Mutations in a nanobody designed against Hydrogenimonas endonuclease V

The starting design is a 124-residue nanobody (VHH) that sits with all three CDR loops against endonuclease V from Hydrogenimonas.

Target sequence: MIFALDVCYRGGEAFSAAVGFSSFEARSPRIEYTDRSDIACNYIPGEFYRRELPAVVHLIERYRLEPELLIVDGYVTLDENGRAGFGYALYEYFEQRVPVIGVAKSRFGKISSLHELYRGGSRRPLYITAAGIEIEEAKEAIGKMHGPYRIPDILRYVDRLSRYECGEGKSLPPEKGGNQVT

Starting nanobody: QVQLVESGGGLVQPGGSLRLSCAASGFTFSLYAMGWFRQDPGKEREFVAALSLGGRSTAYADSVKGRFTISRDNAKNTLYLQMNNPKPEDTAVYYCARLEGVGPSRSPSDVDYWGQGTQVTVSS

Structure prediction before any mutation:
């Protein structure tokens, strides 16, 4: 199963969401999970200290998720020298056995045009980075995701889901579920 | 155009081994789960083995578990089936299959492309 992840922060807490789907062309997720954790309380010793990683790991371990591939909001690598971002730390958490694709909405630093993906007739690209999968294959995977706009529908959904749990969502009613795996 | 080309079929003796290969072209091989199915004349295609896009997750039919091994080489766009200790019951046409999703599936209804098939015959 593919999982797309997003995190929203409010009041010293992290509100994470994961949505699961079986193919890149899926119109909607098959399952969704939400989780809440304290920002200040978790780290991975000798590894990466970011607020995103502890929150996502807490969700993954709570629900015992077994992804075949992960999609995150943001970067796997932050620059042309391969400096590790959140997505790379997640790739290392899975011992490099699970490919990770980063989908960023804004350019960060000196990222080359090789990472640019245009969707939905938008003049603004998405910025694609990856670990455990080649960049052109990652761009193909994101490029074929369902939706008429720059951002795939499922990625928009997981973003709204995390923001709703955070108390910032205005338009997405809560879905019933959370612990179901089918 | 999507192509799946099986090779390595033929006659094998009990206690021997045989390695099937499936060369894939016309699509990005590393983005798809893959499988092997087999068919006797006049019967439905039967699940043999499946493998996730990265090769981490596998599924096997009970009849082949411990004897057959599915693997893939994404750099060579090739799927493999290692057949150890084959039995006369393993005699069939073997089909390479591209699966719809990224995880292993046992269902023929999740196959979106079939190879041409290769005959495997296990003598007694």
């Amino acid at each position: 199963m593919i999982f797309a992840l997003d995190v929203c922060y409010r009041g010293g807490e992290a509100f994470s969401a994961a949505v699961g789907f079986s193919s890149f062309e899926a119109r909607s997720p098959r399952i969704e999970y939400t989780d809440r954790s304290d920002i200040a309380c978790n780290y991975i010793p000798g590894e990466f200290y970011r607020r995103e990683l502890p929150a996502v790991v807490h969700l993954i371990e709570r629900y015992r998720l077994e992804p075949e591939l992960l999609i995150v909001d943001g970067y796997v690598t932050l620059d042309e020298n391969g400096r590790a971002g959140f997505g790379y730390a997640l790739y290392e958490y899975f011992e490099q056995r699970v490919p990770v694709i980063g989908v960023a909405k804004s350019r960060f630093g000196k990222i080359s045009s090789l990472h640019e993906l245009y969707r939905g007739g938008s003049r603004r690209p998405l910025y694609i980075t990856a670990a455990g999968i080649e960049i052109e294959e990652a761009k193909e995977a994101i490029g074929k995701m369902h939706g008429p706009y720059r951002i795939p529908d499922i990625l928009r959904y997981v973003d709204r889901l995390s923001r709703y749990e955070c108390g910032e969502g205005k338009s997405l009613p809560p879905e019933k579920g959370g612990n179901q795996v089918t | 155009q999507v192509q799946l080309v099986e090779s390595g079929g033929g006659l094998v003796q009990p206690g021997g081994s045989l390695r099937l290969s499936c060369a894939a072209s016309g699509f990005t091989f590393s983005l798809y789960a893959m499988g092997w199915f087999r068919q006797d004349p006049g019967k439905e295609r039967e699940f043999v083995a499946a493998l996730s896009l990265g090769g981490r997750s596998t599924a096997y039919a009970d009849s082949v578990k411990g004897r057959f091994t599915i693997s893939r080489d994404n750099a060579k766009n090739t799927l493999y089936l290692q057949m150890n200790n084959p039995k006369p019951e393993d005699t069939a046409v073997y089909y390479c299959a591209r699966l719809e999703g990224v995880g292993p599936s046992r269902s023929p209804s999740d196959v979106d492309y079939w190879g041409q098939g290769t005959q495997v015959t296990v003598s007694s």

All structures and effects on binding described here are computed predictions, plausible but unmeasured. Residues are numbered sequentially along each chain rather than by an antibody scheme, and all mutations are in the nanobody.

CDR1 lies along a target helix. Thr28 packs against target Glu137 and hydrogen bonds to Glu140, while Ser30 bonds to target Glu137. Leu31 rests on target Glu140 and Ala141, and Tyr32 bonds to target Lys144. In CDR2, Ser52 and Ser57 hydrogen bond to target Glu68, Leu53 leans on the same glutamate, and Arg56 lies against target Arg97. In CDR3, Val102 nestles among target Met1, Ile2, Phe24 and Glu68 and bonds backbone to backbone with target Ser22. This design is the current lead until a variant improves on it.

Trial 1, Tyr32Val + Ser52Tyr + Arg56Ala, is predicted to diminish binding. The variant has no reliable placement on the target. Valine cannot make the hydrogen bond from Tyr32 to target Lys144, and a tyrosine ring may be too large for the place of Ser52 beside target Glu68. Alanine also shortens the side chain that met target Arg97.

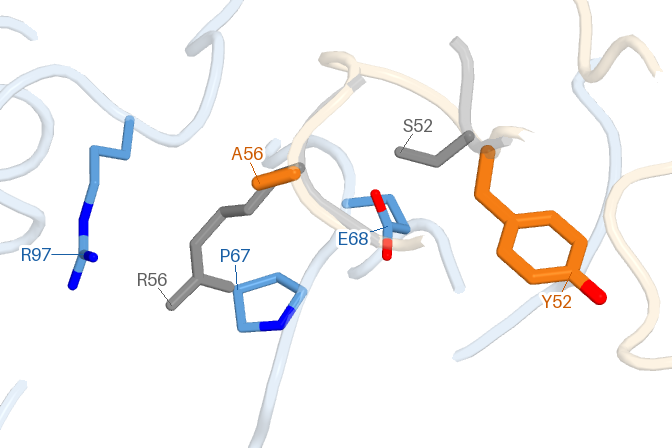
Arg56Ala and Ser52Tyr overlaid on the earlier pose near target Glu68 and Arg97, with old side chains gray, new ones orange and target residues blue. In every panel, a dashed line is a polar contact in that particular model; a bond that most other predictions lack is treated as absent in the text.

In trial 2, Ser52Asp + Leu53Val is expected to hurt, and the pose becomes uncertain. Aspartate replaces a hydrogen bond donor with a negative charge next to target Glu68, a likely source of repulsion. Valine has less reach than the leucine that rested on that glutamate.

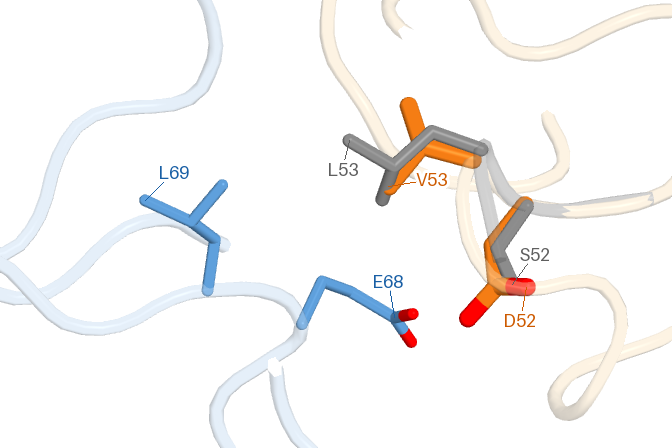
Leu53Val and Ser52Asp overlaid on the earlier pose beside target Glu68 and Leu69.

Trial 3, Leu53Ile + Gly54Ser + Arg56Gly, is predicted to boost binding and becomes the current lead. Residue 53 shifts its packing from target Glu68 to Leu69, a more natural hydrophobic partner. Where glycine had no steady contact, Ser54 hydrogen bonds to the backbone of target Arg97 and touches Pro99. Gly56 gives up its contact with target Arg97, which may relieve the closeness of two positive charges. Any of these changes could contribute.

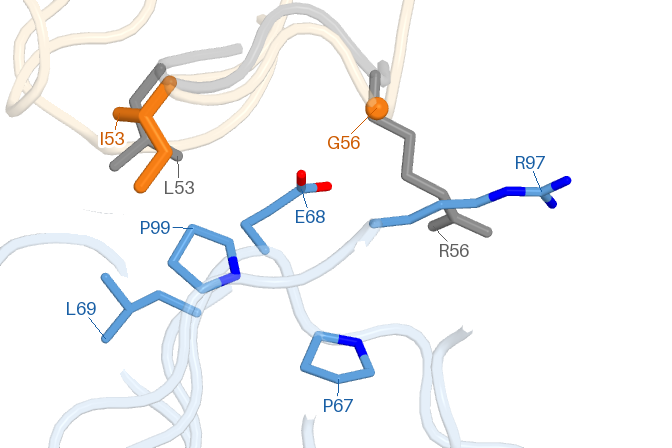
Leu53Ile and Arg56Gly with target Glu68, Leu69, Arg97 and Pro99.

Glu100Asn + Val102Ser, in trial 4, is expected to hurt badly, and no dependable pose emerges. Glu100 only grazes target Ser23, whereas Val102 fills a largely hydrophobic patch formed by target Met1, Ile2 and Phe24. A small polar serine there is the likelier cause.

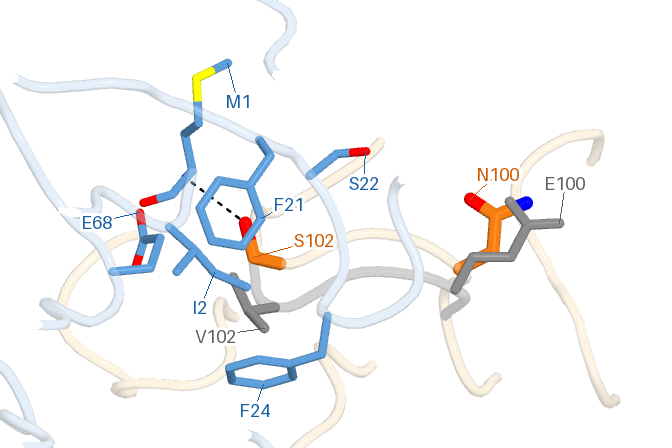
Val102Ser and Glu100Asn with target Met1, Ile2, Ser22 and Phe24.

Trial 5 combines Tyr32Asn + Ser54Leu and is predicted to diminish binding sharply. The model cannot place this variant with confidence. Asparagine is polar but probably too short to reach target Lys144, and leucine lacks the hydroxyl that Ser54 offers the backbone of target Arg97.

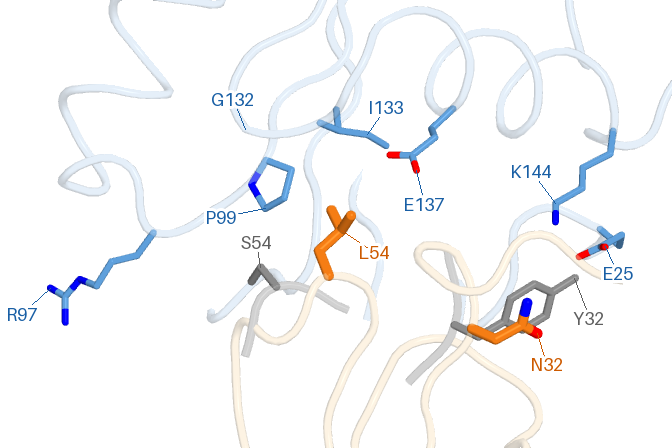
Ser54Leu and Tyr32Asn with target Arg97, Pro99 and Lys144.

For trial 6, Tyr32Trp + Ser52Asn + Gly101Ser + Pro104Leu, a large loss of binding is predicted, again without a settled pose. Tryptophan keeps an aromatic ring but drops the hydroxyl suited to target Lys144, and asparagine changes the geometry of the bond to target Glu68. The two CDR3 residues have only marginal contacts, although replacing glycine and proline could reshape the loop.

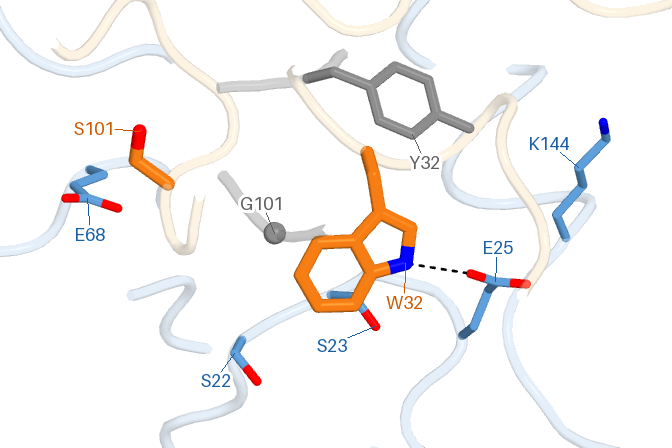
Tyr32Trp and Gly101Ser with target Ser22, Ser23 and Lys144.

In trial 7, Glu100Ile + Gly103Val is expected to hurt. The original residues merely brush target Ser23 and Glu68, respectively, so lost contacts do not explain the result or the uncertain pose. Two beta-branched side chains might distort the loop that presents Val102.

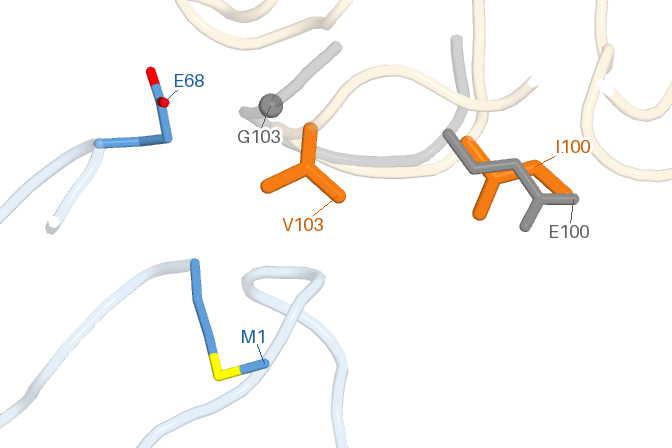
Gly103Val and Glu100Ile with target Met1 and Glu68.

Trial 8, Leu99Asn + Gly103Glu, is expected to help, and both mutations pass into the current lead. Unlike glycine, Glu103 reaches target Met1, packing against it and hydrogen bonding to its backbone, and it also bonds to target Ser22. A carboxylate is a good acceptor for backbone and hydroxyl donors. Ser52 also packs against target Glu68 again. Residue 99 has no steady contact before or after, so Glu103 is the more plausible source of the gain.

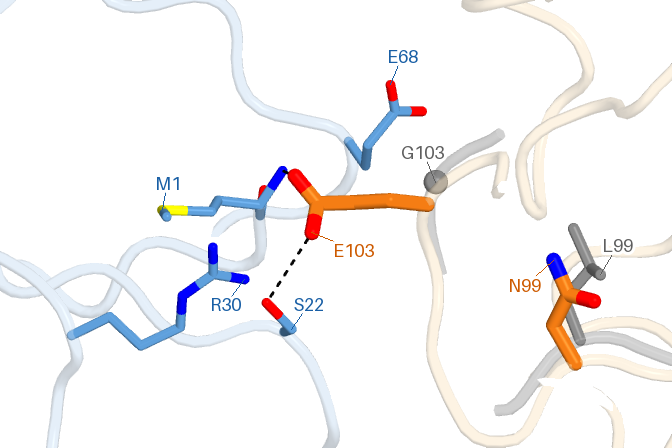
Gly103Glu and Leu99Asn with target Met1, Ser22, Arg30 and Glu68.

Gly101Ala + Glu103Gly, in trial 9, is predicted to diminish binding greatly. Ala101 picks up contact with target Ser22, and Val102 with target Glu68. However, the bonds from Glu103 to target Met1 and Ser22 disappear, as does the packing of Ser52 against target Glu68. This supports a role for Glu103, though the alanine may share the responsibility.

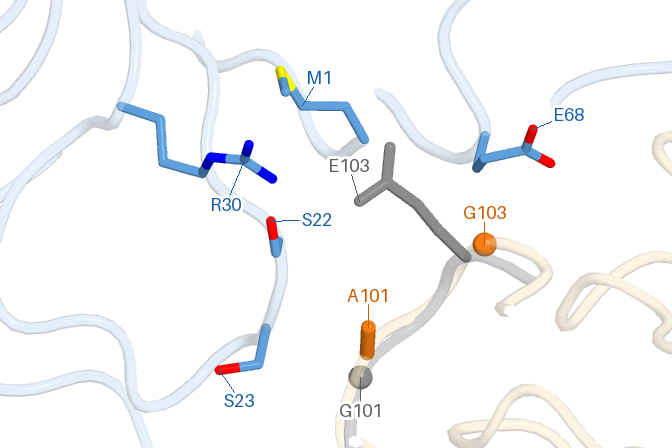
Glu103Gly and Gly101Ala with target Met1, Ser22 and Ser23.

Trial 10, Thr28Ile + Ser30Thr + Tyr32Arg + Ser52Pro, is expected to hurt severely and yields no trustworthy pose. Isoleucine and proline remove the hydroxyls that bond to target Glu140 and Glu68, and arginine brings a positive charge toward target Lys144. Threonine could in principle keep the bond from position 30 to target Glu137, but its effect cannot be separated from the rest.

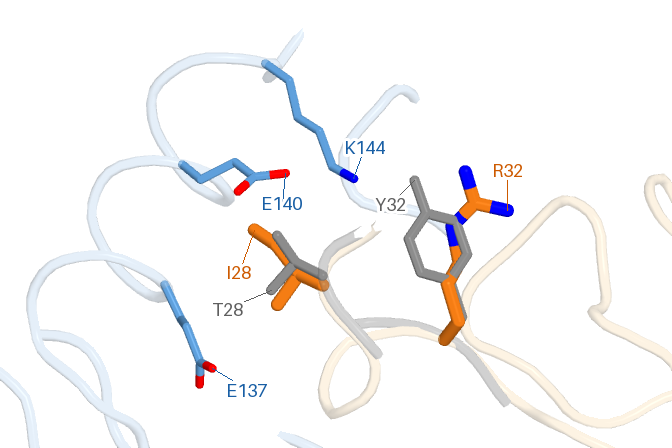
Thr28Ile and Tyr32Arg overlaid on the earlier pose beside target Glu137, Glu140 and Lys144.

With Leu31Met + Tyr32Val, trial 11 is predicted to diminish binding markedly, leaving the placement unresolved. In the current lead, Leu31 fits among target Phe24, Glu140 and Ala141. The more flexible methionine may fill that space less snugly, while valine again cannot bond to target Lys144.

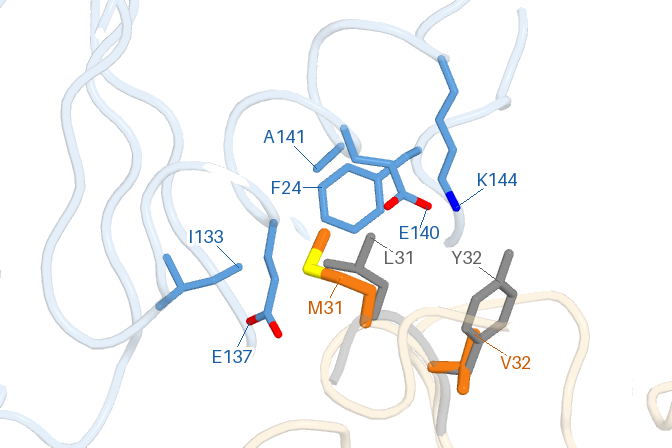
Leu31Met and Tyr32Val overlaid on the earlier pose beside target Phe24, Glu140, Ala141 and Lys144.

Trial 12, Ser30Val + Ser52Thr + Ser57Thr + Glu103Thr, is expected to hurt a great deal. Val30 packs against target Ile133 and Glu137 but loses the hydrogen bond to the latter. Neither Thr52 nor Thr57 keeps its bond to target Glu68, and Thr103 only skims target Met1 and Ser22. Leu31 also loses contact with target Glu140, and Val102 with target Phe24. Keeping a hydroxyl is apparently not enough, perhaps because the added methyl group changes how it can point.

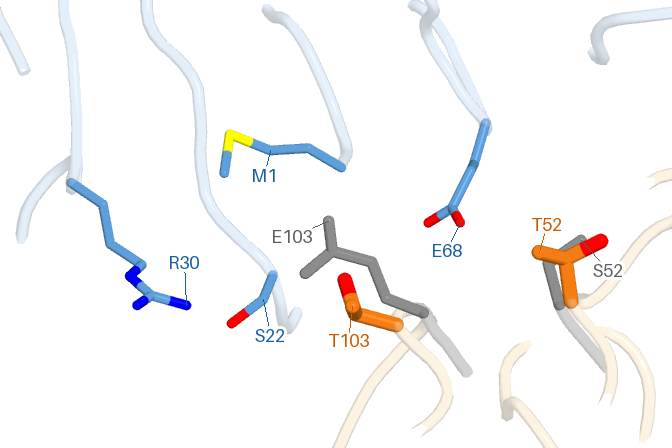
Glu103Thr and Ser52Thr with target Met1, Ser22 and Glu68.

In trial 13, Leu31Ile + Ile53Ala is predicted to diminish binding steeply, and the pose is undetermined. Isoleucine branches closer to the backbone than leucine and may fit poorly against target Phe24 and Ala141. Alanine removes most of the side chain that rests on target Leu69.

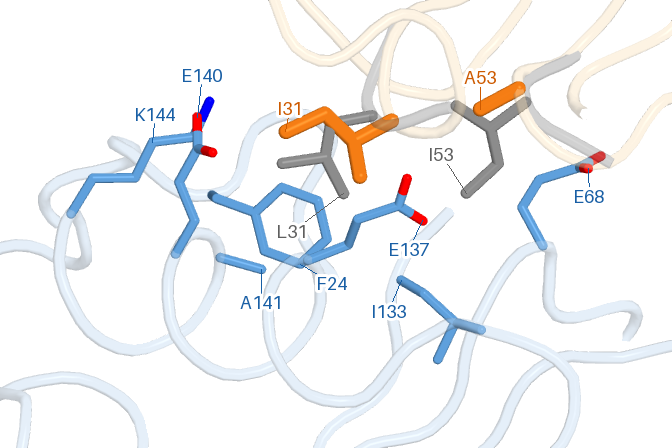
Leu31Ile and Ile53Ala overlaid on the earlier pose near target Phe24, Glu68, Glu140 and Ala141.

Thr28Ser + Ser30Lys + Ser52Ile, in trial 14, is expected to hurt considerably and gives no convincing placement. Serine lacks the methyl group with which Thr28 may pack against target Glu137. Lysine complements that glutamate in charge but is much longer than the serine bonded to it. Isoleucine cannot hydrogen bond to target Glu68, which may be the largest cost.

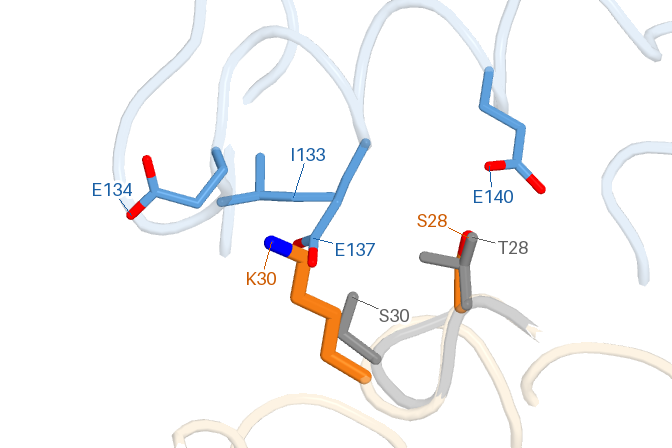
Thr28Ser and Ser30Lys overlaid on the earlier pose beside target Glu137 and Glu140.

Trial 15, Ile53Leu + Gly101Phe, is predicted to leave binding about the same, so the current lead stands. Residue 53 moves from target Leu69 back to Glu68, and Phe101 lies against target Ser22, which glycine hardly reached. Val102 and Glu103 also gain packing against that serine, and Val102 trades target Phe24 for Glu68. Position 101 appears to have room for a ring, although opposing effects of the two mutations could be canceling out.

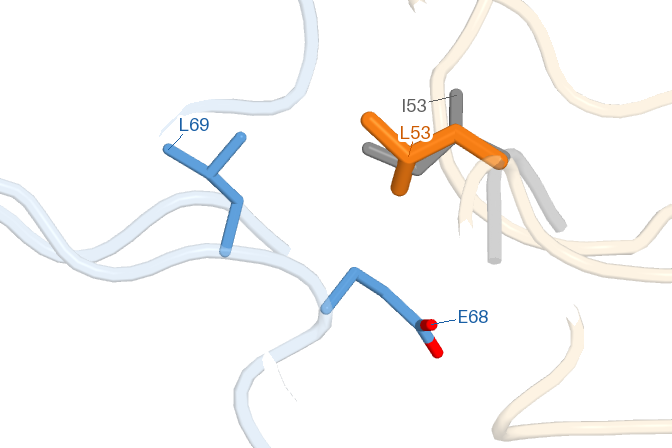
Ile53Leu with target Glu68 and Leu69.

Trial 16, Phe29Ile + Ala33Gly + Gly101Tyr + Pro104Ala, is predicted to boost binding, and all four mutations enter the current lead. Tyr101 lies against target Ser22, while residues 29, 33 and 104 have no steady target contact before or after. Elsewhere, Ile53 gains packing against target Phe24, and Ser54 now touches and hydrogen bonds to target Glu68. Glu103 stops packing against target Met1 but retains its hydrogen bonds. The gain may come from the tyrosine, from a resettling of the loops, or from both.

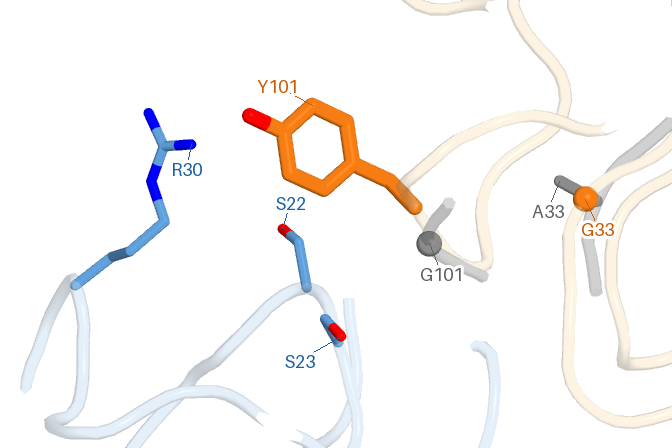
Gly101Tyr and Ala33Gly with target Ser22, Ser23 and Arg30.

In trial 17, Tyr32Met + Ile53Gly is expected to hurt heavily, with no reliable pose. Methionine is a poor hydrogen bond partner for target Lys144. Glycine removes the whole side chain that now spans target Phe24, Glu68 and Leu69, probably leaving a gap.

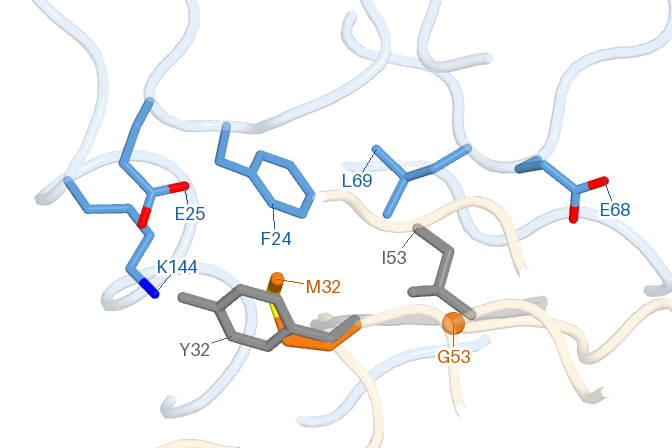
Ile53Gly and Tyr32Met overlaid on the earlier pose beside target Phe24, Glu68, Leu69 and Lys144.

Trial 18, Ile53Arg + Glu103Val, is predicted to diminish binding substantially, and its placement is also in doubt. Although target Glu68 is nearby, a long, charged arginine seems ill suited to the hydrophobic surface of target Phe24 and Leu69. Valine cannot accept the hydrogen bonds that Glu103 receives from target Met1 and Ser22.

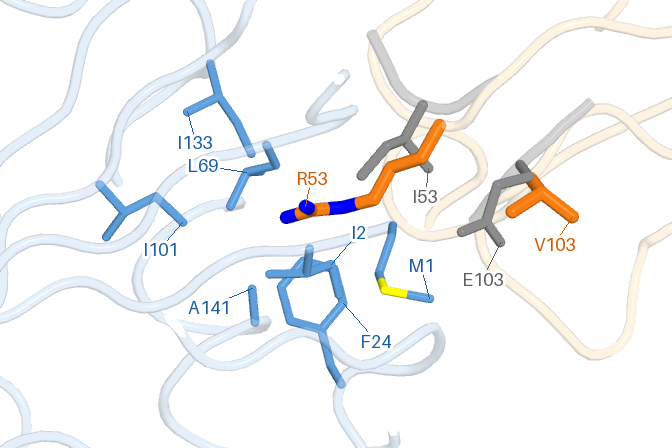
Ile53Arg and Glu103Val overlaid on the earlier pose near target Met1, Phe24 and Leu69.

The best design overall comes from trial 16. It has a confidently modelled interface and is predicted to bind far better than the starting design. It carries Phe29Ile + Ala33Gly + Leu53Ile + Gly54Ser + Arg56Gly + Leu99Asn + Gly101Tyr + Gly103Glu + Pro104Ala.

Final nanobody: QVQLVESGGGLVQPGGSLRLSCAASGFTISLYGMGWFRQDPGKEREFVAALSISGGSTAYADSVKGRFTISRDNAKNTLYLQMNNPKPEDTAVYYCARNEYVEASRSPSDVDYWGQGTQVTVSS

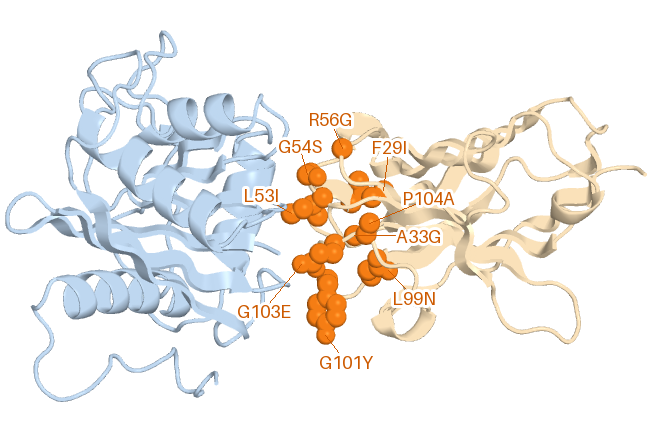
The final complex, with the target pale blue, the nanobody pale orange and side chains that differ from the start as orange spheres.

The predictions favor a binder that sets hydrophobic side chains around target Phe24 and surrounds them with well-placed hydrogen bonds. Because every trial changes several residues, these preferences are inferences. Leu31, Val102 and Ile53 form the hydrophobic center, with leucine apparently tolerated at 53. Serines at 52, 54 and 57 suit target Glu68, and the small hydroxyl residues Thr28 and Ser30 suit target Glu140 and Glu137. Tyr32 supplies the reach and hydroxyl for target Lys144. In CDR3, the predictions favor glutamate at 103 for target Met1 and Ser22, and accommodate an aromatic ring at 101.

They argue against replacing Tyr32 or Ser52, since every variant that does so fares worse. They also disfavor shrinking or charging residue 53, making residue 102 polar, and giving up the carboxylate at 103. Even swaps that look conservative, such as serine to threonine beside target Glu68, can cost a hydrogen bond in the modelled interface.